# An antibody Fv against a PepSY domain from Psychrobacter

The target, a PepSY domain-containing protein from Psychrobacter (possibly one domain of it): MLNPRNNKRYKNDDIEDSIKRDSRYPAIKQRAVNKVRSMGYRVEDIEFEEKNGRGVFEIEAKRGSQEYEILLGYPNLNVIKIEKD

The starting antibody Fv: VH: QVQLQESGPGLVAPSQSLSITCTVSGFSDDWHIINWVRQPPGKGLEWLGMITRLGSTGYNSALKSRLSISKDNSKSQVFLKMNSLHTDDTARYYCARRYHRALLYWGQGTTVTVSS VL: DIVLTQSPASLSASVGETVTITCRASGNVRNYLAWYQQKQGKSPQLLVYYASNLADGVPSRFSGSGSGTQYSLKINSLQPDDFGSYYCQHSSFSSYTFGGGTKLEIK

Predicted starting complex, target first:
């Protein structure tokens, strides 16, 4: 199959690229997962979004049957939001 | 580079079962949610279901009794099974990866025709 | 279950015009609404996510707006390459739904 339509690397603006190029990013991402797990959630997905020069982890999580969206700040992992979905 | 590729049977008889495989490659991140979407000829998009990294699933409520989504993480494959096929199930079937609750990465789709 | 109603179902417009497509949700979708373009014979392509965030590589003449139950996709200065179908989509953690689509044709 030649050049599938979805065979491109998705790239955000330069600001988002600079945070993901931080050598600490992979370790901080793992700590984000671990923090949410330590709070009693099962982590189902984690994504990163940068807005206005600040990075945020967006986490899909469960506790029992209840689904949650959890936002943690980068790099300090402060809890920005825990919201039932 | 990132790729999703669907592989399916092409032609299937009514009342039989459909099995489609989505092979995912080129992602460095283990965290991905795979969705299945279909499109009958000349019609709109219809979401079928999803599966998370850990195997949690969600299904279109109208089709749930006939659908099963599973995965084999060691092969980077996600499977769609649909039972009790009707001619109305004729469609192009896509797998797609979630991106901020939307669908950014799509396979090119595979056409399944249900006909006797 | 959330139901999305797109309007119009079809639309004819000339190159250079500005068009707006709307998507009404049966309940508050909290800006978890995306827009897709689909050209005939091809896979859908994401244009907008979270109501107003442009996906990478999407021209700035596309914009999304809205809140609550009412959302819009606006295409400024329509180009020949913009013809095709457009879909809105809502998602929660584990459930997705699409609008019925809008077919955009050249006048």
């Amino acid at each position: 199959m030649l050049n599938p339509r979805n065979n491109k690397r998705y790239k955000n603006d330069d600001i988002e690229d600079s945070i993901k190029r931080d050598s600490r990013y992979p370790a901080i991402k793992q700590r984000a997962v671990n923090k949410v797990r330590s709070m009693g959630y099962r982590v189902e997905d984690i994504e990163f979004e940068e807005k206005n020069g600040r990075g945020v982890f967006e986490i899909e999580a469960k506790r029992g049957s209840q689904e949650y969206e959890i936002l943690l700040g980068y790099p300090n992992l402060n809890v920005i939001k825990i919201e039932k979905d | 580079q990132v790729q999703l590729q669907e592989s399916g049977p092409g032609l299937v008889a009514p009342s039989q079962s459909l099995s489609i495989t989505c092979t995912v490659s080129g992602f460095s991140d283990d965290w991905h949610i795979i969705n299945w979407v279909r499109q009958p000829p000349g019609k709109g998009l219809e979401w079928l279901g999803m599966i998370t990294r850990l195997g949690s699933t969600g299904y279109n409520s109208a089709l749930k009794s006939r659908l099963s989504i599973s995965k084999d993480n060691s092969k980077s494959q996600v499977f769609l099974k649909m039972n009790s096929l009707h001619t109305d199930d004729t469609a192009r079937y896509y797998c797609a990866r979630r991106y901020h609750r939307a669908l950014l990465y799509w396979g090119q789709g595979t056409t399944v025709t249900v006909s006797s | 279950d959330i139901v999305l109603t797109q309007s119009p179902a079809s639309l004819s417009a000339s190159v250079g015009e500005t068009v707006t497509i709307t998507c009404r949700a049966s309940g508050n979708v909290r800006n978890y609404l995306a827009w897709y373009q689909q050209k005939q014979g091809k896979s859908p392509q994401l244009l907008v996510y979270y109501a107003s965030n442009l996906a990478d590589g999407v021209p700035s003449r596309f914009s999304g707006s809205g809140s609550g139950t009412q959302y819009s996709l606006k295409i400024n200065s329509l180009q020949p390459d913009d013809f095709g179908s457009y879909y809105c989509q809502h998602s929660s953690f584990s459930s997705y739904t699409f609008g019925g689509g809008t077919k955009l044709e050249i006048k």

The site centred on strands rich in acidic residues, including Glu44, Asp45, Glu58, Glu60 and Glu67, bordered by helices and by the acidic C-terminus at Asp85. Antibody residues carry the prefix H: (heavy) or L: (light), and target residues carry none; numbering runs sequentially along each chain. All structures and binding outcomes were computed, and none was measured.

Each step made a substitution in the baseline, the best design up to that point. Only a predicted improvement was carried forward.

## The CDR2 loops and the acidic strands

Step 1 introduced H:Leu54Pro, and the complex was predicted to bind more tightly than the baseline. Leucine and proline both packed against Glu44 from CDR-H2, but the antibody shifted and L:Phe93 gained packing against Asp85. Proline restricts the backbone and may have steadied the loop in a useful shape. This variant became the baseline.

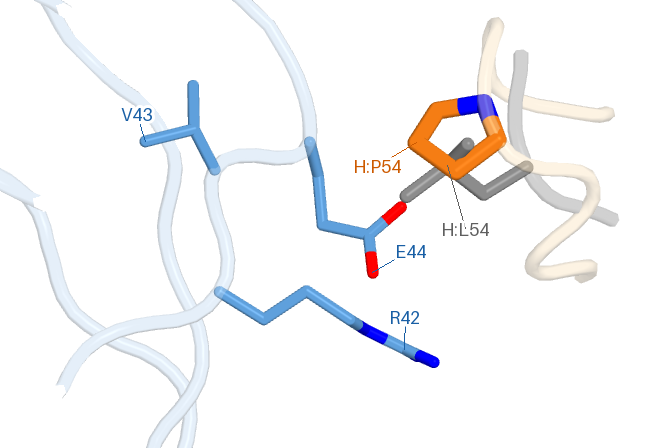
H:Leu54Pro beside Arg42, Val43 and Glu44, with the old side chain in gray, the new one in orange and target residues in blue. In every panel, a dashed line is a polar contact in that particular model; the description keeps to bonds found in a majority of the models.

Step 2 made L:Tyr50Asp, under which the modelled interaction was essentially unaffected. The CDR-L2 tyrosine had packed against Glu58 and hydrogen-bonded to it, whereas aspartate put a negative charge near Glu49. In the shifted pose H:Arg101 gained salt bridges to Glu58 and Glu69, which may have offset the loss. The baseline stood.

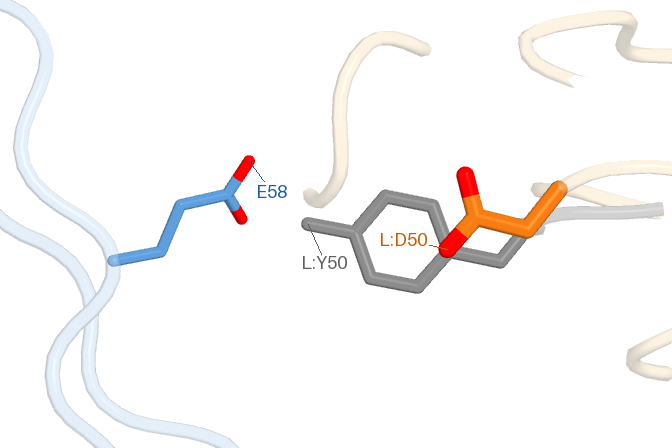
L:Tyr50Asp with target Glu58.

With H:Thr52Val in place at step 3, the antibody was predicted to bind far worse. Valine, similar in size to threonine, still packed against Glu44 but had no hydroxyl to hydrogen-bond with it. The pose moved, H:Pro54 left Glu44 and L:Tyr50 left Glu58. A new salt bridge from H:Arg53 to Glu44 did not make up for this, suggesting that the hydroxyl helped position CDR-H2.

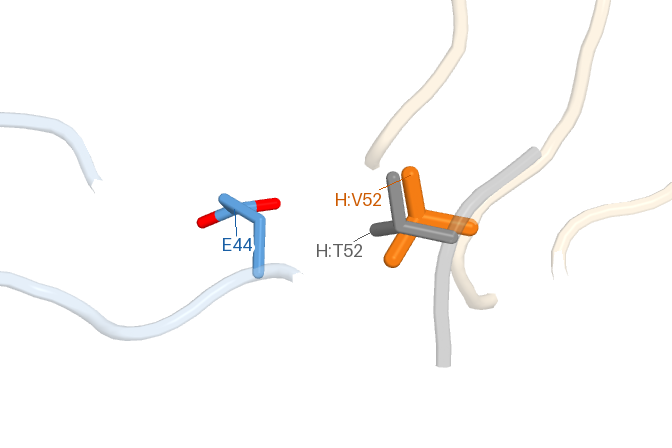
H:Thr52Val with target Glu44.

## CDR-H1 and the light-chain loops

Step 4 tested H:Ile33Val, and modelling suggested that the antibody retained its affinity. The shorter hydrophobic side chain still packed against Asp45 from CDR-H1, which apparently sufficed, even though a shift in pose separated H:Arg98 from Glu60. Isoleucine remained in the baseline.

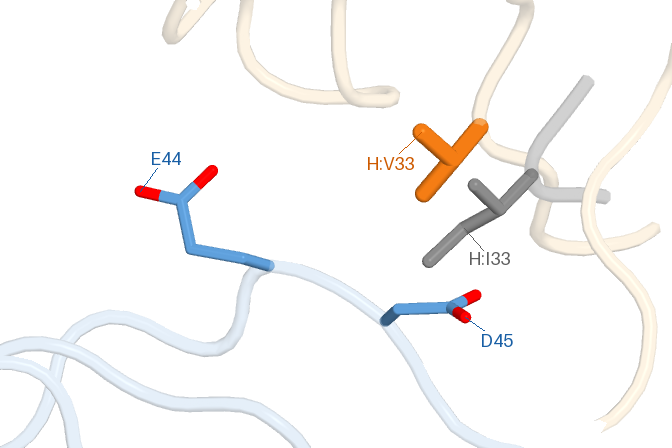
H:Ile33Val with target Glu44 and Asp45.

Once H:Trp31Ile was in the sequence at step 5, predicted affinity was lower. The CDR-H1 tryptophan had lain across helical Val33 and the strand from Val43 to Ile46, one of the more hydrophobic parts of the site. Isoleucine made no lasting contact, and the repositioned antibody also lost the salt bridge from H:Asp29 to Lys29. The patch probably needed the reach of a broad ring as well as hydrophobicity.

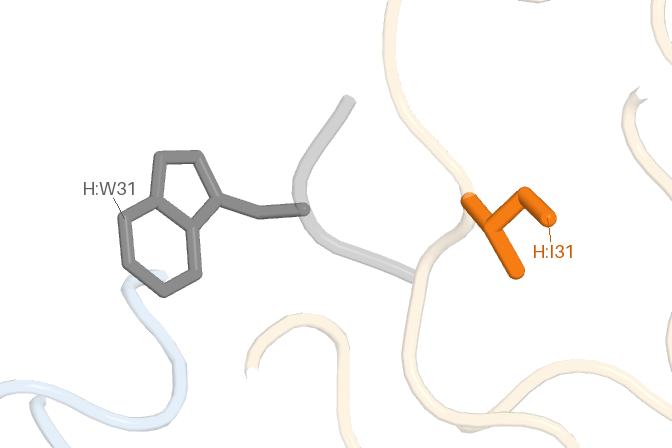
H:Trp31Ile, with the old antibody superposed on the new pose and no target residue near enough to draw.

Step 6 introduced L:Arg30Leu, and the complex was predicted to bind less tightly. From CDR-L1, arginine had formed salt bridges with Glu83 and Asp85. Leucine, shorter and uncharged, held neither, and L:Tyr50 lost Glu58 as the pose changed. A long, positive side chain appeared to suit the acidic end of the target.

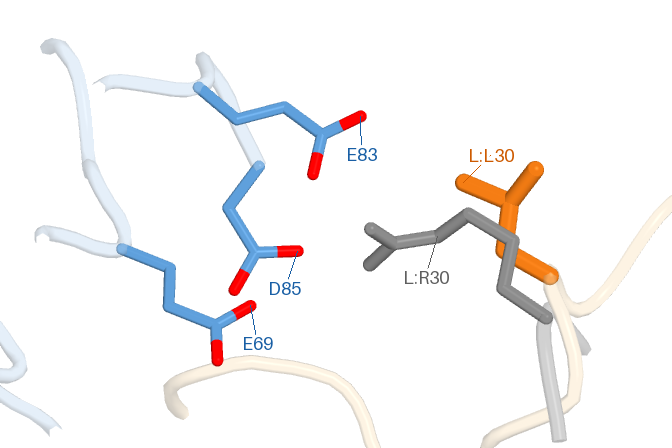
L:Arg30Leu with target Glu69, Glu83 and Asp85.

Step 7 made L:Asp56Thr, under which the computed interaction was about the same. This CDR-L2 aspartate had touched Tyr10, Lys11 and Asn12 in the starting design, but had no persistent contact in the current baseline. Threonine had none either, so removing the charge seemed to matter little.

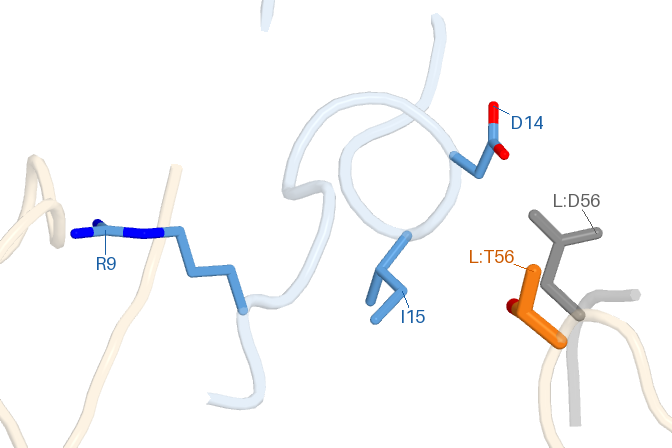
L:Asp56Thr with target Arg9, Asp14 and Ile15.

With L:Phe93Val in place at step 8, the antibody was expected to bind far worse. The CDR-L3 phenylalanine had packed against Glu44, Glu60, Ala61, Lys62, Glu67 and Asp85. Valine kept Glu60, Glu67 and Asp85 and added a backbone hydrogen bond to Glu67, but lost the others as the pose shifted. Even charged side chains offer nonpolar stems for packing, and the ring probably covered these better.

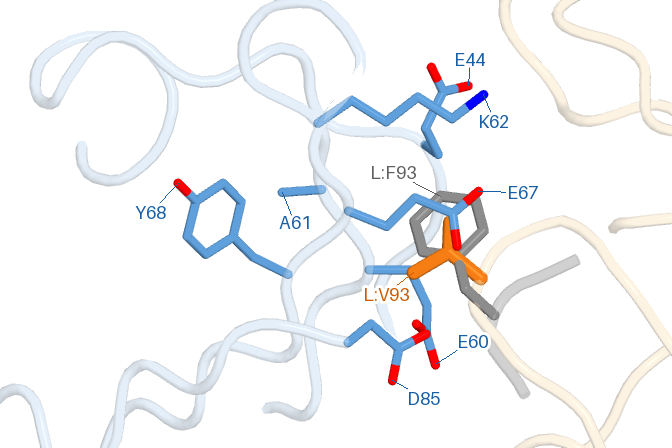
L:Phe93Val with target Glu44, Glu60, Ala61, Lys62, Glu67, Tyr68 and Asp85.

Step 9 tested L:Asp56Met, and modelling suggested that affinity was retained. Despite its length and flexibility, methionine found no stable partner on the target. Acidic, polar and hydrophobic side chains had now fared alike here, as might be expected at the margin of an interface.

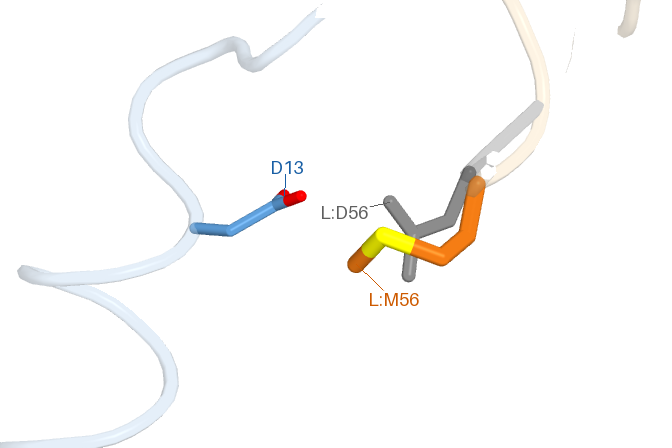
L:Asp56Met near target Asp13, with the old antibody superposed on the new pose.

Once L:Phe93Asn was in the sequence at step 10, predicted affinity was lower. The small polar amide kept none of the ring's contacts. The antibody moved, losing the packing of H:Thr52 on Glu44 and H:Arg98 on Glu60, while H:Arg98 gained a salt bridge to Asp45. The result again pointed to the value of the ring, although the contacts did not explain why asparagine cost less than valine.

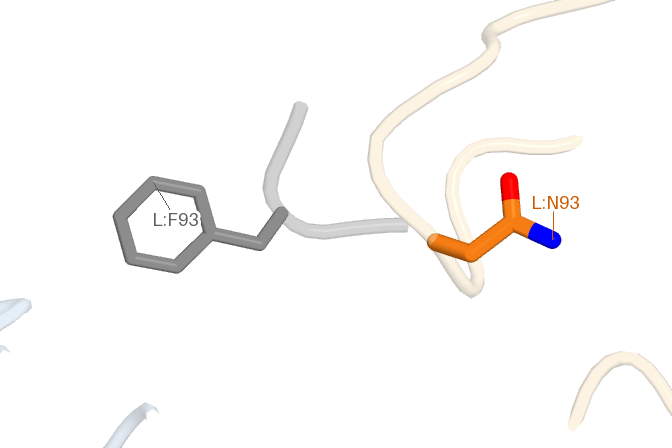
L:Phe93Asn, with the old antibody superposed on the new pose and no target residue near enough to draw.

## CDR-H3 and the rim of the site

Step 11 introduced H:Leu104Gln, and the complex was predicted to bind more tightly. Neither residue made a sustained target contact from this CDR-H3 position, so the effect was probably indirect, perhaps through the seating of the loop. In the new pose H:Tyr99 hydrogen-bonded to Glu16, H:Arg101 gained a salt bridge to Glu58, and H:Asp30 replaced H:Asp29 as the partner of Lys29. H:His100 gave up its packing on Glu47 and its hydrogen bond to Glu49. The variant, which also carried H:Pro54, became the baseline.

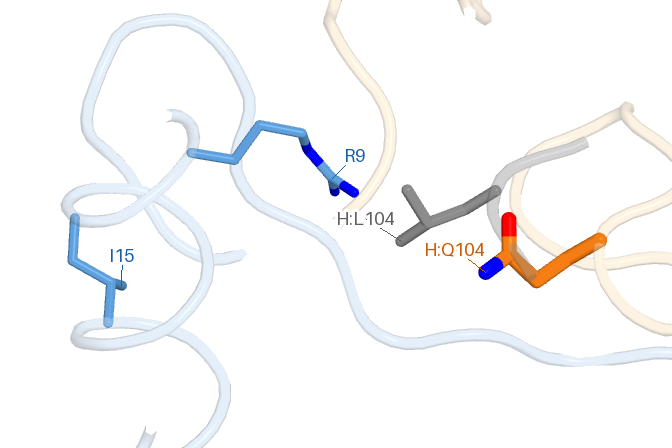
H:Leu104Gln with target Arg9 and Ile15.

Step 12 made L:Asn53Arg, under which the modelled interaction was essentially unaffected. The CDR-L2 asparagine had only grazed Asn12. Arginine reached the backbone of Glu50 with a hydrogen bond but formed no salt bridge, and L:Phe93 lost its backbone hydrogen bond to Asp85. Added positive charge was thus not sufficient in itself, and the substitution was not kept.

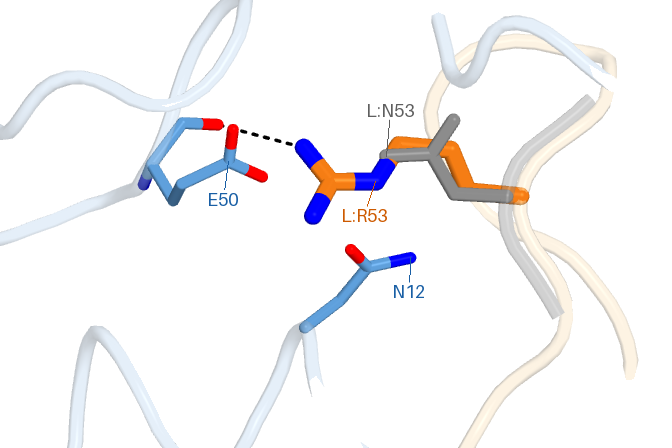
L:Asn53Arg with target Asn12 and Glu50.

## The light-chain loops and the contact with Asp45

With L:Phe93Val in place at step 13, this time on the newer baseline, the antibody was again predicted to bind far worse. Valine packed only against Glu67 and Asp85, and the links from H:Asp30 to Lys29, H:Tyr99 to Glu16 and H:Arg101 to Glu58 disappeared. The same result in both backgrounds strengthened the case for a large ring.

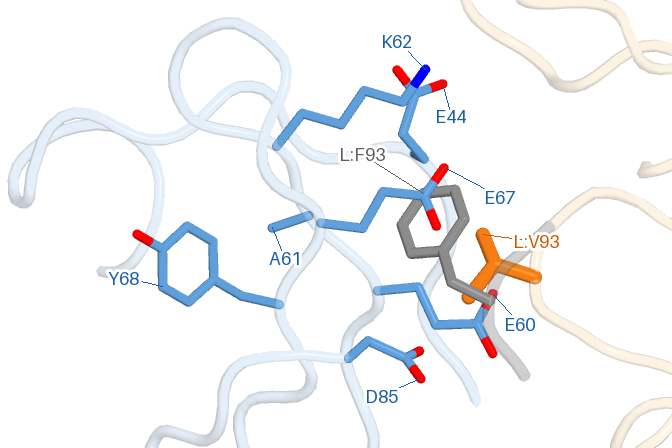
L:Phe93Val with target Glu44, Glu60, Ala61, Lys62, Glu67, Tyr68 and Asp85.

Step 14 tested L:Ser94Val, and modelling suggested that the antibody lost affinity. The CDR-L3 serine had hydrogen-bonded to Glu67, whereas valine merely packed against it. The heavy-chain links gained in step 11 were lost as well. As at H:Thr52, a hydroxyl seemed a better partner for a carboxylate than a nonpolar group.

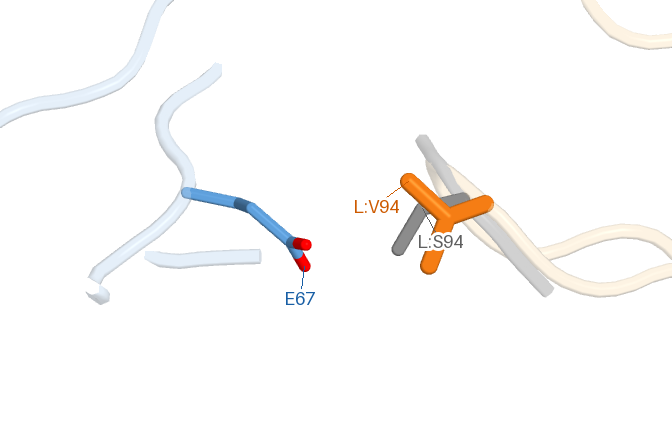
L:Ser94Val with target Glu67.

Once L:Arg30Trp was in the sequence at step 15, predicted affinity was lower. Arginine had paired with Glu83 in this baseline, but tryptophan formed no steady contact, and nearby L:Tyr32 stopped packing on Glu69. Since leucine had also fared worse, the position probably depended on charge more than bulk.

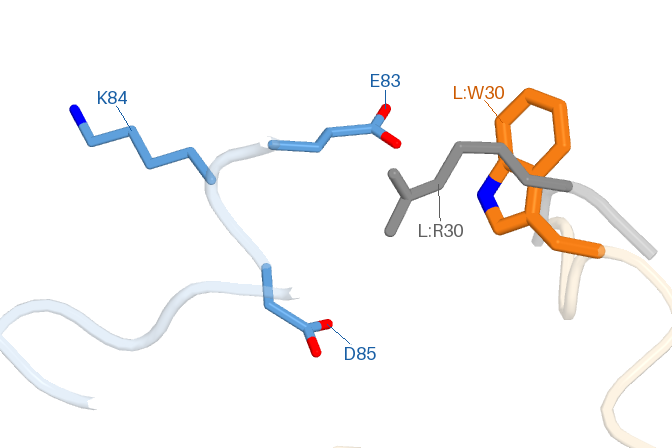
L:Arg30Trp with target Glu83, Lys84 and Asp85.

Step 16 introduced L:Leu54Pro, in the light chain's CDR2, and the complex was predicted to bind about as tightly as the baseline. Leucine had packed against Arg9 and made a backbone hydrogen bond to it, while proline did neither. This contact with a target loop appeared dispensable, and the baseline was unchanged.

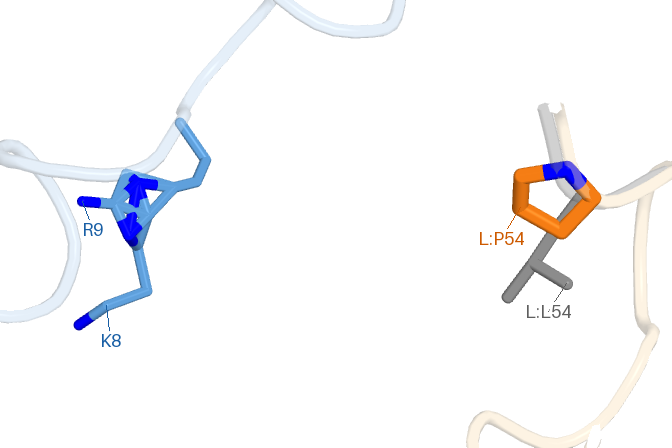
L:Leu54Pro with target Lys8 and Arg9.

Step 17 made H:Ile33Asn, under which the computed interaction was strongly disfavoured. Where isoleucine had packed against Asp45, asparagine hardly reached it. The pose shifted, with loss of packing by H:Arg98 on Glu60 and L:Tyr32 on Glu69. Because valine had been tolerated, the position seemed to need a branched, nonpolar side chain despite its acidic neighbour.

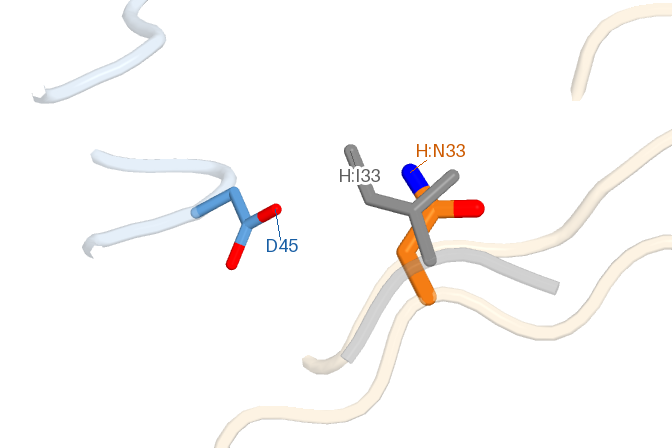
H:Ile33Asn with target Asp45.

## The resulting interface

The best design overall was H:Leu54Pro/H:Leu104Gln, which had a confidently modelled interface and was predicted to bind better than the starting antibody.

Its sequence: VH: QVQLQESGPGLVAPSQSLSITCTVSGFSDDWHIINWVRQPPGKGLEWLGMITRPGSTGYNSALKSRLSISKDNSKSQVFLKMNSLHTDDTARYYCARRYHRALQYWGQGTTVTVSS VL: DIVLTQSPASLSASVGETVTITCRASGNVRNYLAWYQQKQGKSPQLLVYYASNLADGVPSRFSGSGSGTQYSLKINSLQPDDFGSYYCQHSSFSSYTFGGGTKLEIK

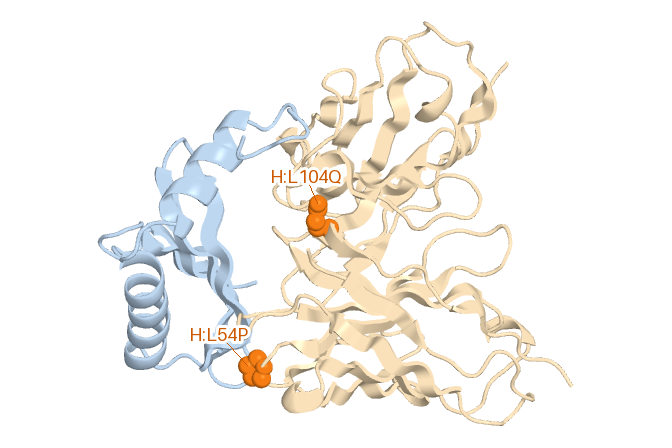
The whole final complex, with the target in pale blue, the antibody in pale orange and the side chains that differ from the start as orange spheres.

The predictions favoured large aromatic side chains at L:Phe93, among Glu44, Glu60, Lys62 and Glu67, and at H:Trp31, across Val33 and the adjacent strand. They also favoured isoleucine or valine at H:33 against Asp45. Polar contacts appeared to matter where they met particular carboxylates: the hydroxyls of H:Thr52 at Glu44 and L:Ser94 at Glu67, and the positive charge of L:Arg30 at Glu83. H:Arg98 and H:Arg101 also paired with the acidic surface, although neither was substituted.

Proline at H:54 and glutamine at H:104 were favoured, probably because they adjusted how the loops met the target, while L:50, L:53, L:54 and L:56 tolerated the changes tried without predicted gain. The models argued against shrinking either aromatic ring, replacing the two hydroxyl-bearing residues or L:Arg30 with nonpolar ones, and making H:33 polar.